# An antibody Fv against the FAD assembly factor SdhE

The starting design is an antibody Fv that rests on a largely helical surface of SdhE, an FAD assembly factor from the Terrabacteria group, and holds it mainly through the light chain.

Starting design: VH: QVQLVQSGGGLVKPGGSLRLSCAASGFNFSNYEMSWIRQAPGKGLEWVSDISNDGSKTEYADFVKGRLTISRDNVKNSMYLHMNSLRVEDTAVYYCARRNGGPDVWGQGTLVTVSA VL: EIVMTQSPGTLSLSPGETATLSCRASQMVARIYLAWYQQRRGQAPRLLIYGASNRATDTPDRFRGSGSGTDFILTISRLEPEDFAVYYCQYHYLKYSTFGQGTKLEIK

Target: MNPQLLRHLWSLVERSQSSHLLALDDHGLVCWLLEQFVGQQPINQSEADQLHHYIRDKIPLIRDLAQEH

The predicted pose of the binder on its target:
């Protein structure tokens, strides 16, 4: 995946309210982050699919990071 | 100009087999994922199967139960649906479609009738 | 597992009127995976709207998609005779490639 997409995704996660992230189930978290990302930066369908898979794989890490703050 | 042309349908008895074909033209076939979607007479659209651009990943609807197999030949710019152990409820028009996000170009449809 | 539910099942209108077609997902879906299709009698479906609100090539500007989350709308302004057809919404992500049951738009 494009490293710039990853950097923008993790910046988005860092900027997101921890209580909101932790309130979402797996599907909701993936959908919400993807919606926020696309709203801030245009991407094509291939990039969206890559982000969707990546976020799903990183849910435990995202939640761990949100719990620390 | 961008076009999907289907063939291979027909009448078959329950338990029988058919192979549906979908020939692509007017675009670089090997760059696109493809779908099969079906429509029973008087009913709505139902997804059947997807295949990745290089053919390495396939997905099937639960009702397929191993009876249908999707494949593609990127040299011949063609996609296939091998249908086995056909049942009366498999009677439908079968559409092939190019995926660009979702199905954006559709073939004309091929009728499969499964009847005793 | 996501179920797409369309309403109404049938909508009877006259040319020149505005049609509003609803599509509701059983769970939140990302707009980029939401599409709308038109199927005229005796024809294959064709893509109208992708990404919930983007018109496909050759889709007239009287077709407008909107919505997010679980609720999506297709609005067809100034209905033309050729617009009387069946419309399907679809969530298209991997094995969750699911169509709604369709809304038939028929001439009153």
């Amino acid at each position: 995946m494009n490293p710039q997409l990853l950097r923008h995704l993790w910046s988005l996660v860092e900027r997101s309210q921890s209580s909101h992230l932790l309130a979402l189930d797996d599907h909701g978290l993936v959908c919400w982050l993807l919606e926020q990302f696309v709203g801030q930066q245009p991407i094509n369908q291939s990039e969206a699919d890559q982000l969707h898979h990546y976020i799903r794989d990183k849910i435990p890490l995202i939640r761990d990071l949100a719990q620390e703050h | 100009q961008v076009q999907l042309v289907q063939s291979g349908g027909g009448l078959v008895k329950p338990g029988g087999s058919l192979r549906l074909s979908c020939a692509a033209s007017g675009f670089n076939f090997s760059n696109y994922e493809m779908s099969w979607i079906r429509q029973a007479p008087g009913k709505g659209l139902e997804w059947v199967s997807d295949i990745s651009n290089d053919g390495s990943k396939t997905e099937y609807a639960d009702f397929v139960k191993g009876r249908l197999t999707i494949s593609r030949d990127n040299v011949k710019n063609s996609m296939y649906l091998h249908m086995n152990s056909l049942r009366v409820e498999d009677t439908a028009v079968y559409y092939c479609a190019r995926r660009n996000g979702g199905p954006d170009v559709w073939g004309q449809g091929t009728l499969v009738t499964v009847s005793a | 597992e996501i179920v797409m539910t369309q309403s109404p099942g049938t909508l009877s209108l006259s040319p020149g009127e505005t049609a509003t077609l609803s599509c509701r997902a059983s769970q939140m879906v990302a707009r980029i995976y939401l599409a709308w299709y038109q199927q005229r009698r005796g024809q294959a479906p064709r893509l109208l709207i992708y990404g919930a609100s983007n018109r496909a090539t050759d889709t007239p500007d009287r077709f407008r998609g909107s919505g997010s989350g679980t609720d999506f709308i297709l609005t067809i302004s100034r209905l033309e005779p050729e617009d009387f057809a069946v419309y399907y919404c679809q969530y298209h992500y991997l094995k969750y490639s699911t169509f709604g049951q369709g809304t038939k738009l028929e001439i009153k």

All structures are predicted, and effects on binding are inferred from their computed interfaces rather than measured. Binder residues are marked HC (heavy chain) or LC (light chain), unmarked residues belong to the target, and numbering is sequential along each chain.

In CDR-L1, LC Q27 lies against H27, while LC M28 hydrogen-bonds to H27 through its backbone and touches C31. LC A30 meets L34, LC R31 contacts E35, and LC I32 rests on A48. LC Y33 leans on L34 and hydrogen-bonds to D49 and the A48 backbone. From CDR-L3, LC Y93 packs against H52 and hydrogen-bonds to it. Each design is built on and compared with the template, meaning the best design so far.

## CDR-L1 and the helical face

The first design combines LC Q27→W, LC M28→L and LC L94→F, and computed binding falls sharply. The original residues touch H27, C31 and, marginally, H53. The variant cannot be placed reliably on the target, and no single mutation can be blamed.

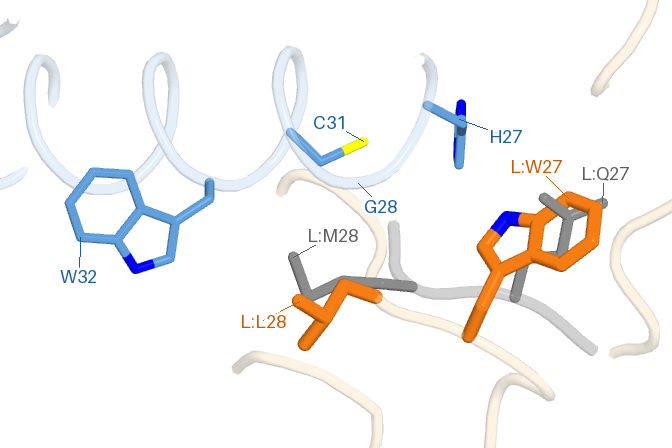
LC M28→L and LC Q27→W beside H27, G28, C31 and W32, with old side chains gray, new ones orange and target residues blue. Here and below, any dashes link polar atoms that lie close in one sampled model; the text follows the consensus of the predictions, so the two can differ.

With LC A30→P and LC Y93→P, computed binding is essentially level, and the template stays. LC P30 reaches C31 as well as L34, but LC P93 gives up H52 and LC M28 loses C31. Gains and losses may cancel.

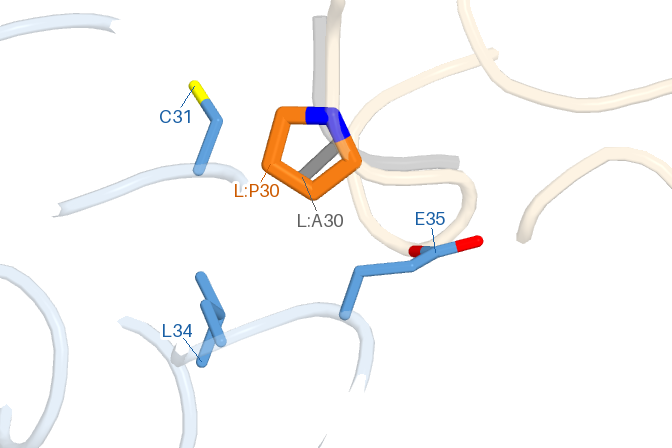
LC A30→P with target C31, L34 and E35.

LC A30→K alone sends computed binding far down. The alanine sits against L34, whereas the lysine variant finds no dependable pose. A long, charged side chain probably suits this nonpolar spot poorly.

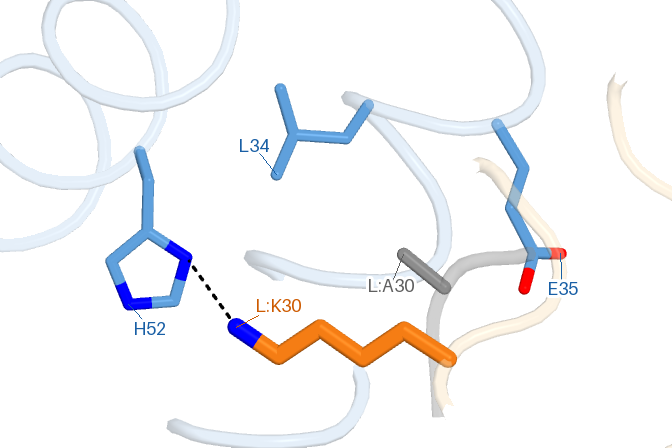
LC A30→K with target L34, E35 and H52.

Pairing LC A30→G with LC Y33→R also lowers computed binding greatly, leaving the pose uncertain. Both original residues touch L34, so removing a methyl group and trading an aromatic ring for a charge may deprive that leucine of its nonpolar partners.

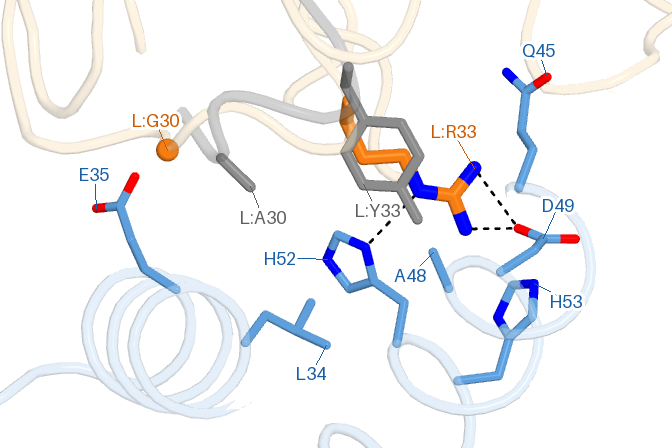
LC Y33→R and LC A30→G with target L34, E35, A48, D49 and their neighbours.

Under LC Y33→W and LC Y93→H, computed binding goes down. The tyrosines hydrogen-bond to A48, D49 and H52. Rings of different size and polarity may not reproduce those bonds, although the model is too uncertain to show this.

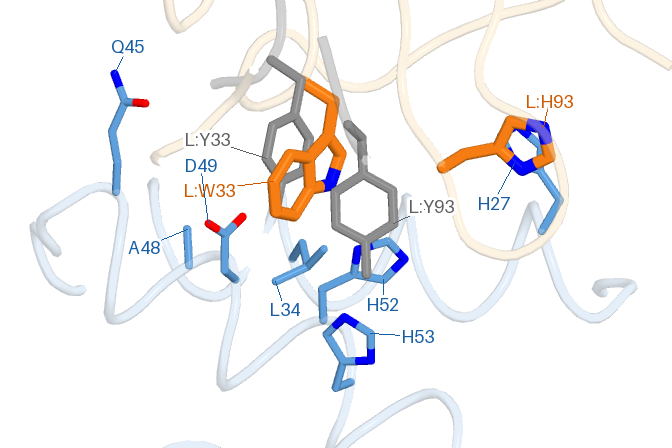
LC Y33→W and LC Y93→H among target residues including L34, A48, D49 and H52.

The next design carries LC I32→D and LC Y33→M, and computed binding declines. No trustworthy pose emerges. The aspartate puts a charge where isoleucine meets A48, and methionine lacks the tyrosine hydroxyl, so either could contribute.

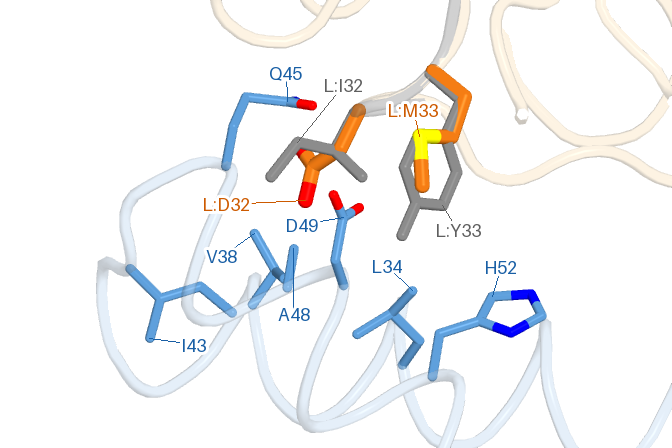
LC I32→D and LC Y33→M, laid onto the template's pose, near target L34, V38, A48 and D49.

## The CDR3 loops and the stretch from N44 to H53

HC G101→D together with LC L94→E raises computed binding, and this design becomes the template. The old residues only graze Q45 and H53, respectively. HC D101 now lies against N44 and hydrogen-bonds to the Q45 backbone, while LC E94 contacts and hydrogen-bonds to H53. Elsewhere, LC R31 gains a salt bridge with E35 and LC Y93 a hydrogen bond to H53. These polar contacts apparently outweigh the closeness of LC E94 to the like-charged D49, though the two mutations cannot be separated.

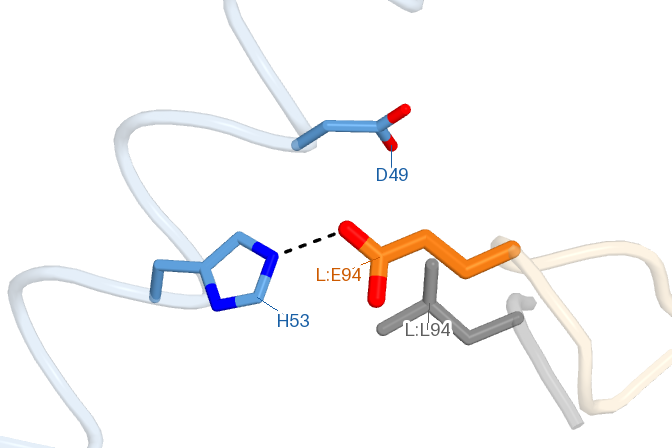
LC L94→E with target D49 and H53.

## The patch around C31 and its surroundings

When HC N100→D and LC M28→W are added, computed binding drops steeply. LC W28 keeps the methionine's contacts and adds W32. HC position 100 has no stable target contact before or after, yet its neighbour HC D101 loses the bond to Q45. A second adjacent carboxylate may unsettle CDR-H3.

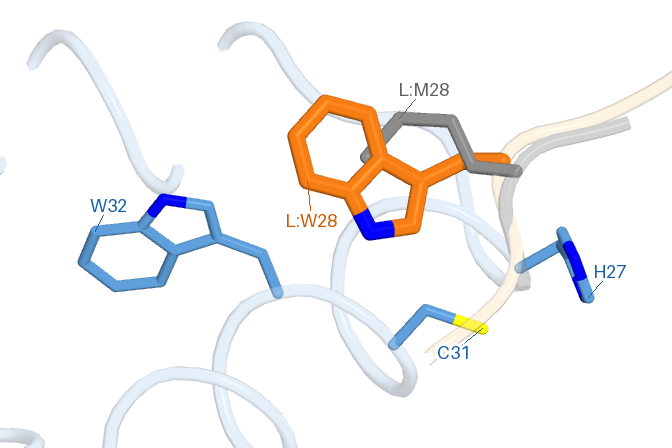
LC M28→W with target H27, C31 and W32.

LC A30→V with LC Y33→M moves computed binding up, and both are carried forward. The valine adds C31 to the alanine's contacts with L34 and E35. The methionine replaces the tyrosine's hydrogen bonds with packing along Q45, A48 and D49, and LC I32 now reaches V38 and N44. Closer packing seems to compensate even for LC Y93 losing its bonds to H52 and H53. The earlier decline with LC M33 may therefore reflect its partner, LC D32, or the different template.

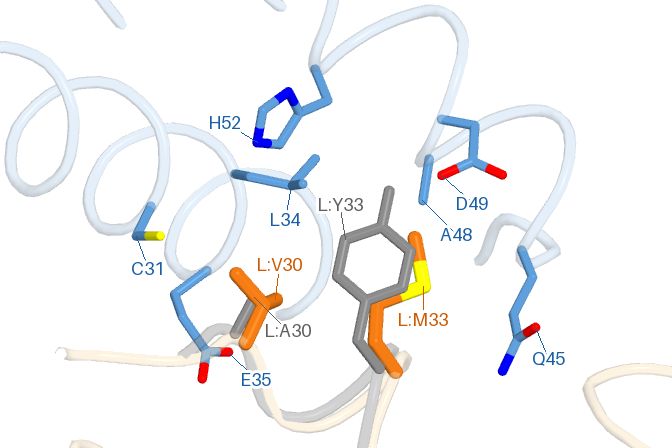
LC Y33→M and LC A30→V with target C31, L34, E35, Q45, A48, D49 and H52.

Introducing LC V30→T and LC H92→G brings a large fall in computed binding, with no reliable placement. Threonine keeps valine's shape but brings a hydroxyl toward C31 and L34. Glycine removes a histidine that only brushes Q45 and D49, and may loosen CDR-L3. Either could be responsible.

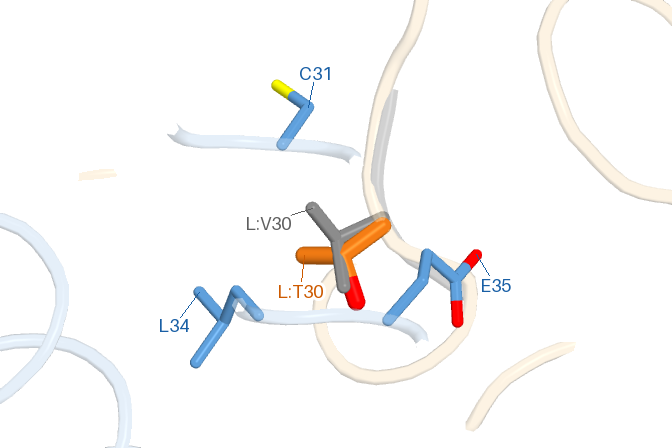
LC V30→T, laid onto the template's pose, with target C31, L34 and E35.

For the combination of LC M28→W, LC Y93→L and LC K95→G, computed binding goes up, giving a new template. The broad indole covers G28 and W32 as well as C31, and the backbone bond to H27 persists. LC L93 settles against H52, which the tyrosine now only skims, and LC G95 grazes D49 where the lysine has no lasting contact. HC R99 gains a hydrogen bond to Q45, and LC E94 one to the H53 backbone. This suggests that the earlier loss with LC W28 owes more to HC N100→D.

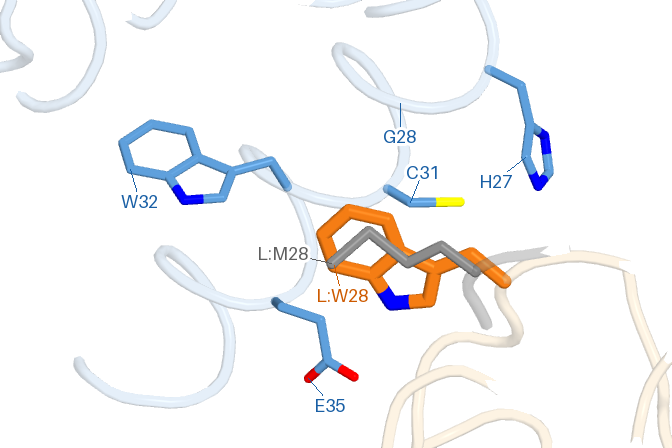
LC M28→W with target H27, G28, C31, W32 and E35.

LC V30→R, LC L93→I and LC E94→I together cut computed binding severely, and the pose becomes indeterminate. Arginine, like lysine, may be too long and polar for the L34 site. Isoleucine at LC 94 cannot make the glutamate's side-chain bonds to H52 and H53, while at LC 93 it changes the shape presented to H52.

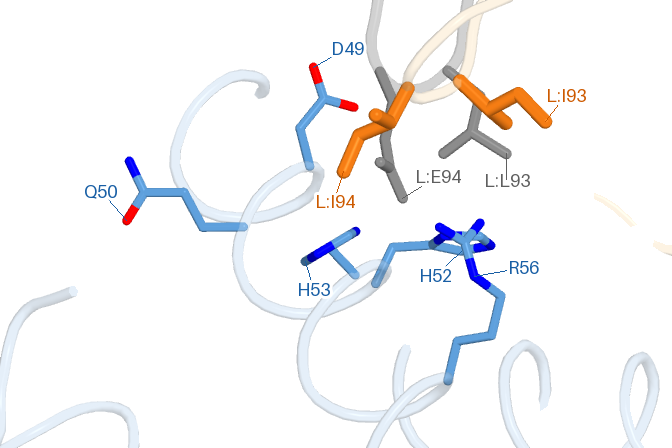
LC E94→I and LC L93→I, laid onto the template's pose, with target D49, Q50, H52, H53 and R56.

## CDR-H3 and the W32 edge

On its own, HC P103→F increases computed binding and is kept. Neither residue holds a steady contact with the target. However, HC R99 gains a salt bridge with D49 and the HC G102 backbone bonds to Q45, although HC E33 also comes near the like-charged D49. The benefit appears indirect, perhaps because replacing proline lets the loop rearrange.

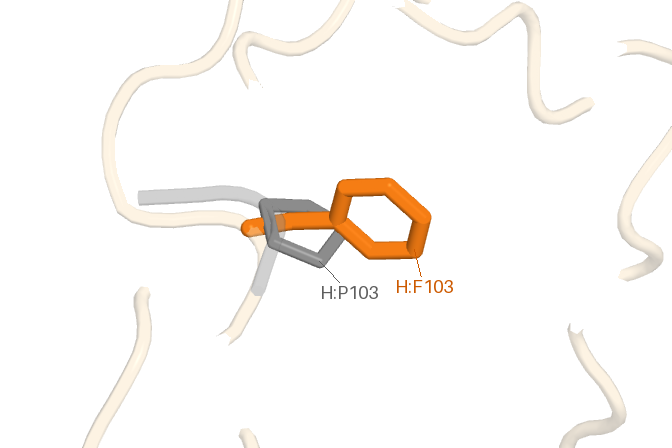
HC P103→F, with no target residue near enough to be drawn.

After HC D101→T, HC G102→Y and LC W28→L, computed binding plunges. The variant has no credible pose. Its mutations alter both the CDR-H3 residues that bond to Q45 and the ring covering G28, C31, W32 and E35, so the cost cannot be apportioned.

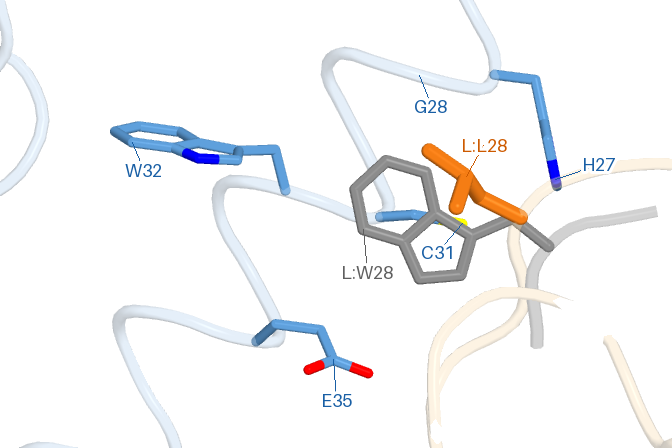
LC W28→L with target H27, G28, C31, W32 and E35.

The single reversion LC W28→M takes computed binding down. Methionine retains H27 and C31 but gives up G28, W32 and E35, and LC E94 loses its bond to the H53 backbone. Regained contacts from LC Q27 and LC M33 do not make up the difference. This comparison isolates the tryptophan's advantage, which probably comes from its wider surface.

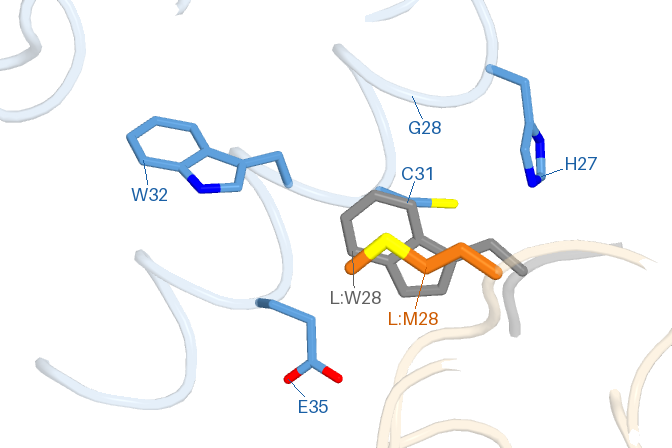
LC W28→M with target H27, G28, C31, W32 and E35.

## The interface as a whole

The best design is the one that introduces HC P103→F. It also carries HC G101→D, LC M28→W, LC A30→V, LC Y33→M, LC Y93→L, LC L94→E and LC K95→G. Its computed binding is far above that of the start, and its interface is predicted with confidence.

Final design: VH: QVQLVQSGGGLVKPGGSLRLSCAASGFNFSNYEMSWIRQAPGKGLEWVSDISNDGSKTEYADFVKGRLTISRDNVKNSMYLHMNSLRVEDTAVYYCARRNDGFDVWGQGTLVTVSA VL: EIVMTQSPGTLSLSPGETATLSCRASQWVVRIMLAWYQQRRGQAPRLLIYGASNRATDTPDRFRGSGSGTDFILTISRLEPEDFAVYYCQYHLEGYSTFGQGTKLEIK

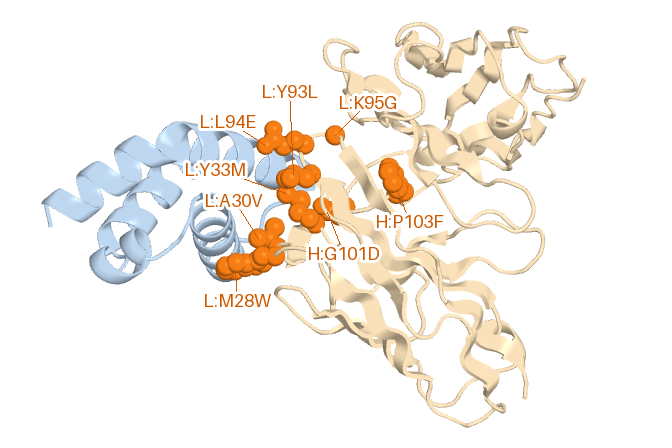
The whole final complex, with the target pale blue, the binder pale orange and side chains that differ from the start as orange spheres.

Along the target's helix from H27 to V38, the predictions favor nonpolar side chains of fitting size: a broad aromatic at LC 28 over C31 and W32, and a compact residue such as valine at LC 30 against L34. LC I32 and LC M33 extend this packing to A48, and LC L93 meets H52.

From N44 to H53, they also favor polar partners, with HC D101 and HC G102 bonding to Q45, HC R99 and LC H92 engaging D49, and LC E94 bonding to H52 and H53. Phenylalanine at HC 103 appears to support the heavy-chain contacts indirectly.

The predictions most clearly disfavor a long, charged residue at LC 30 and a return to methionine at LC 28. With less certainty, because these mutations come only in combinations, they also argue against glycine or threonine at LC 30, aspartate at LC 32 or HC 100, and loss of the carboxylates at HC 101 and LC 94.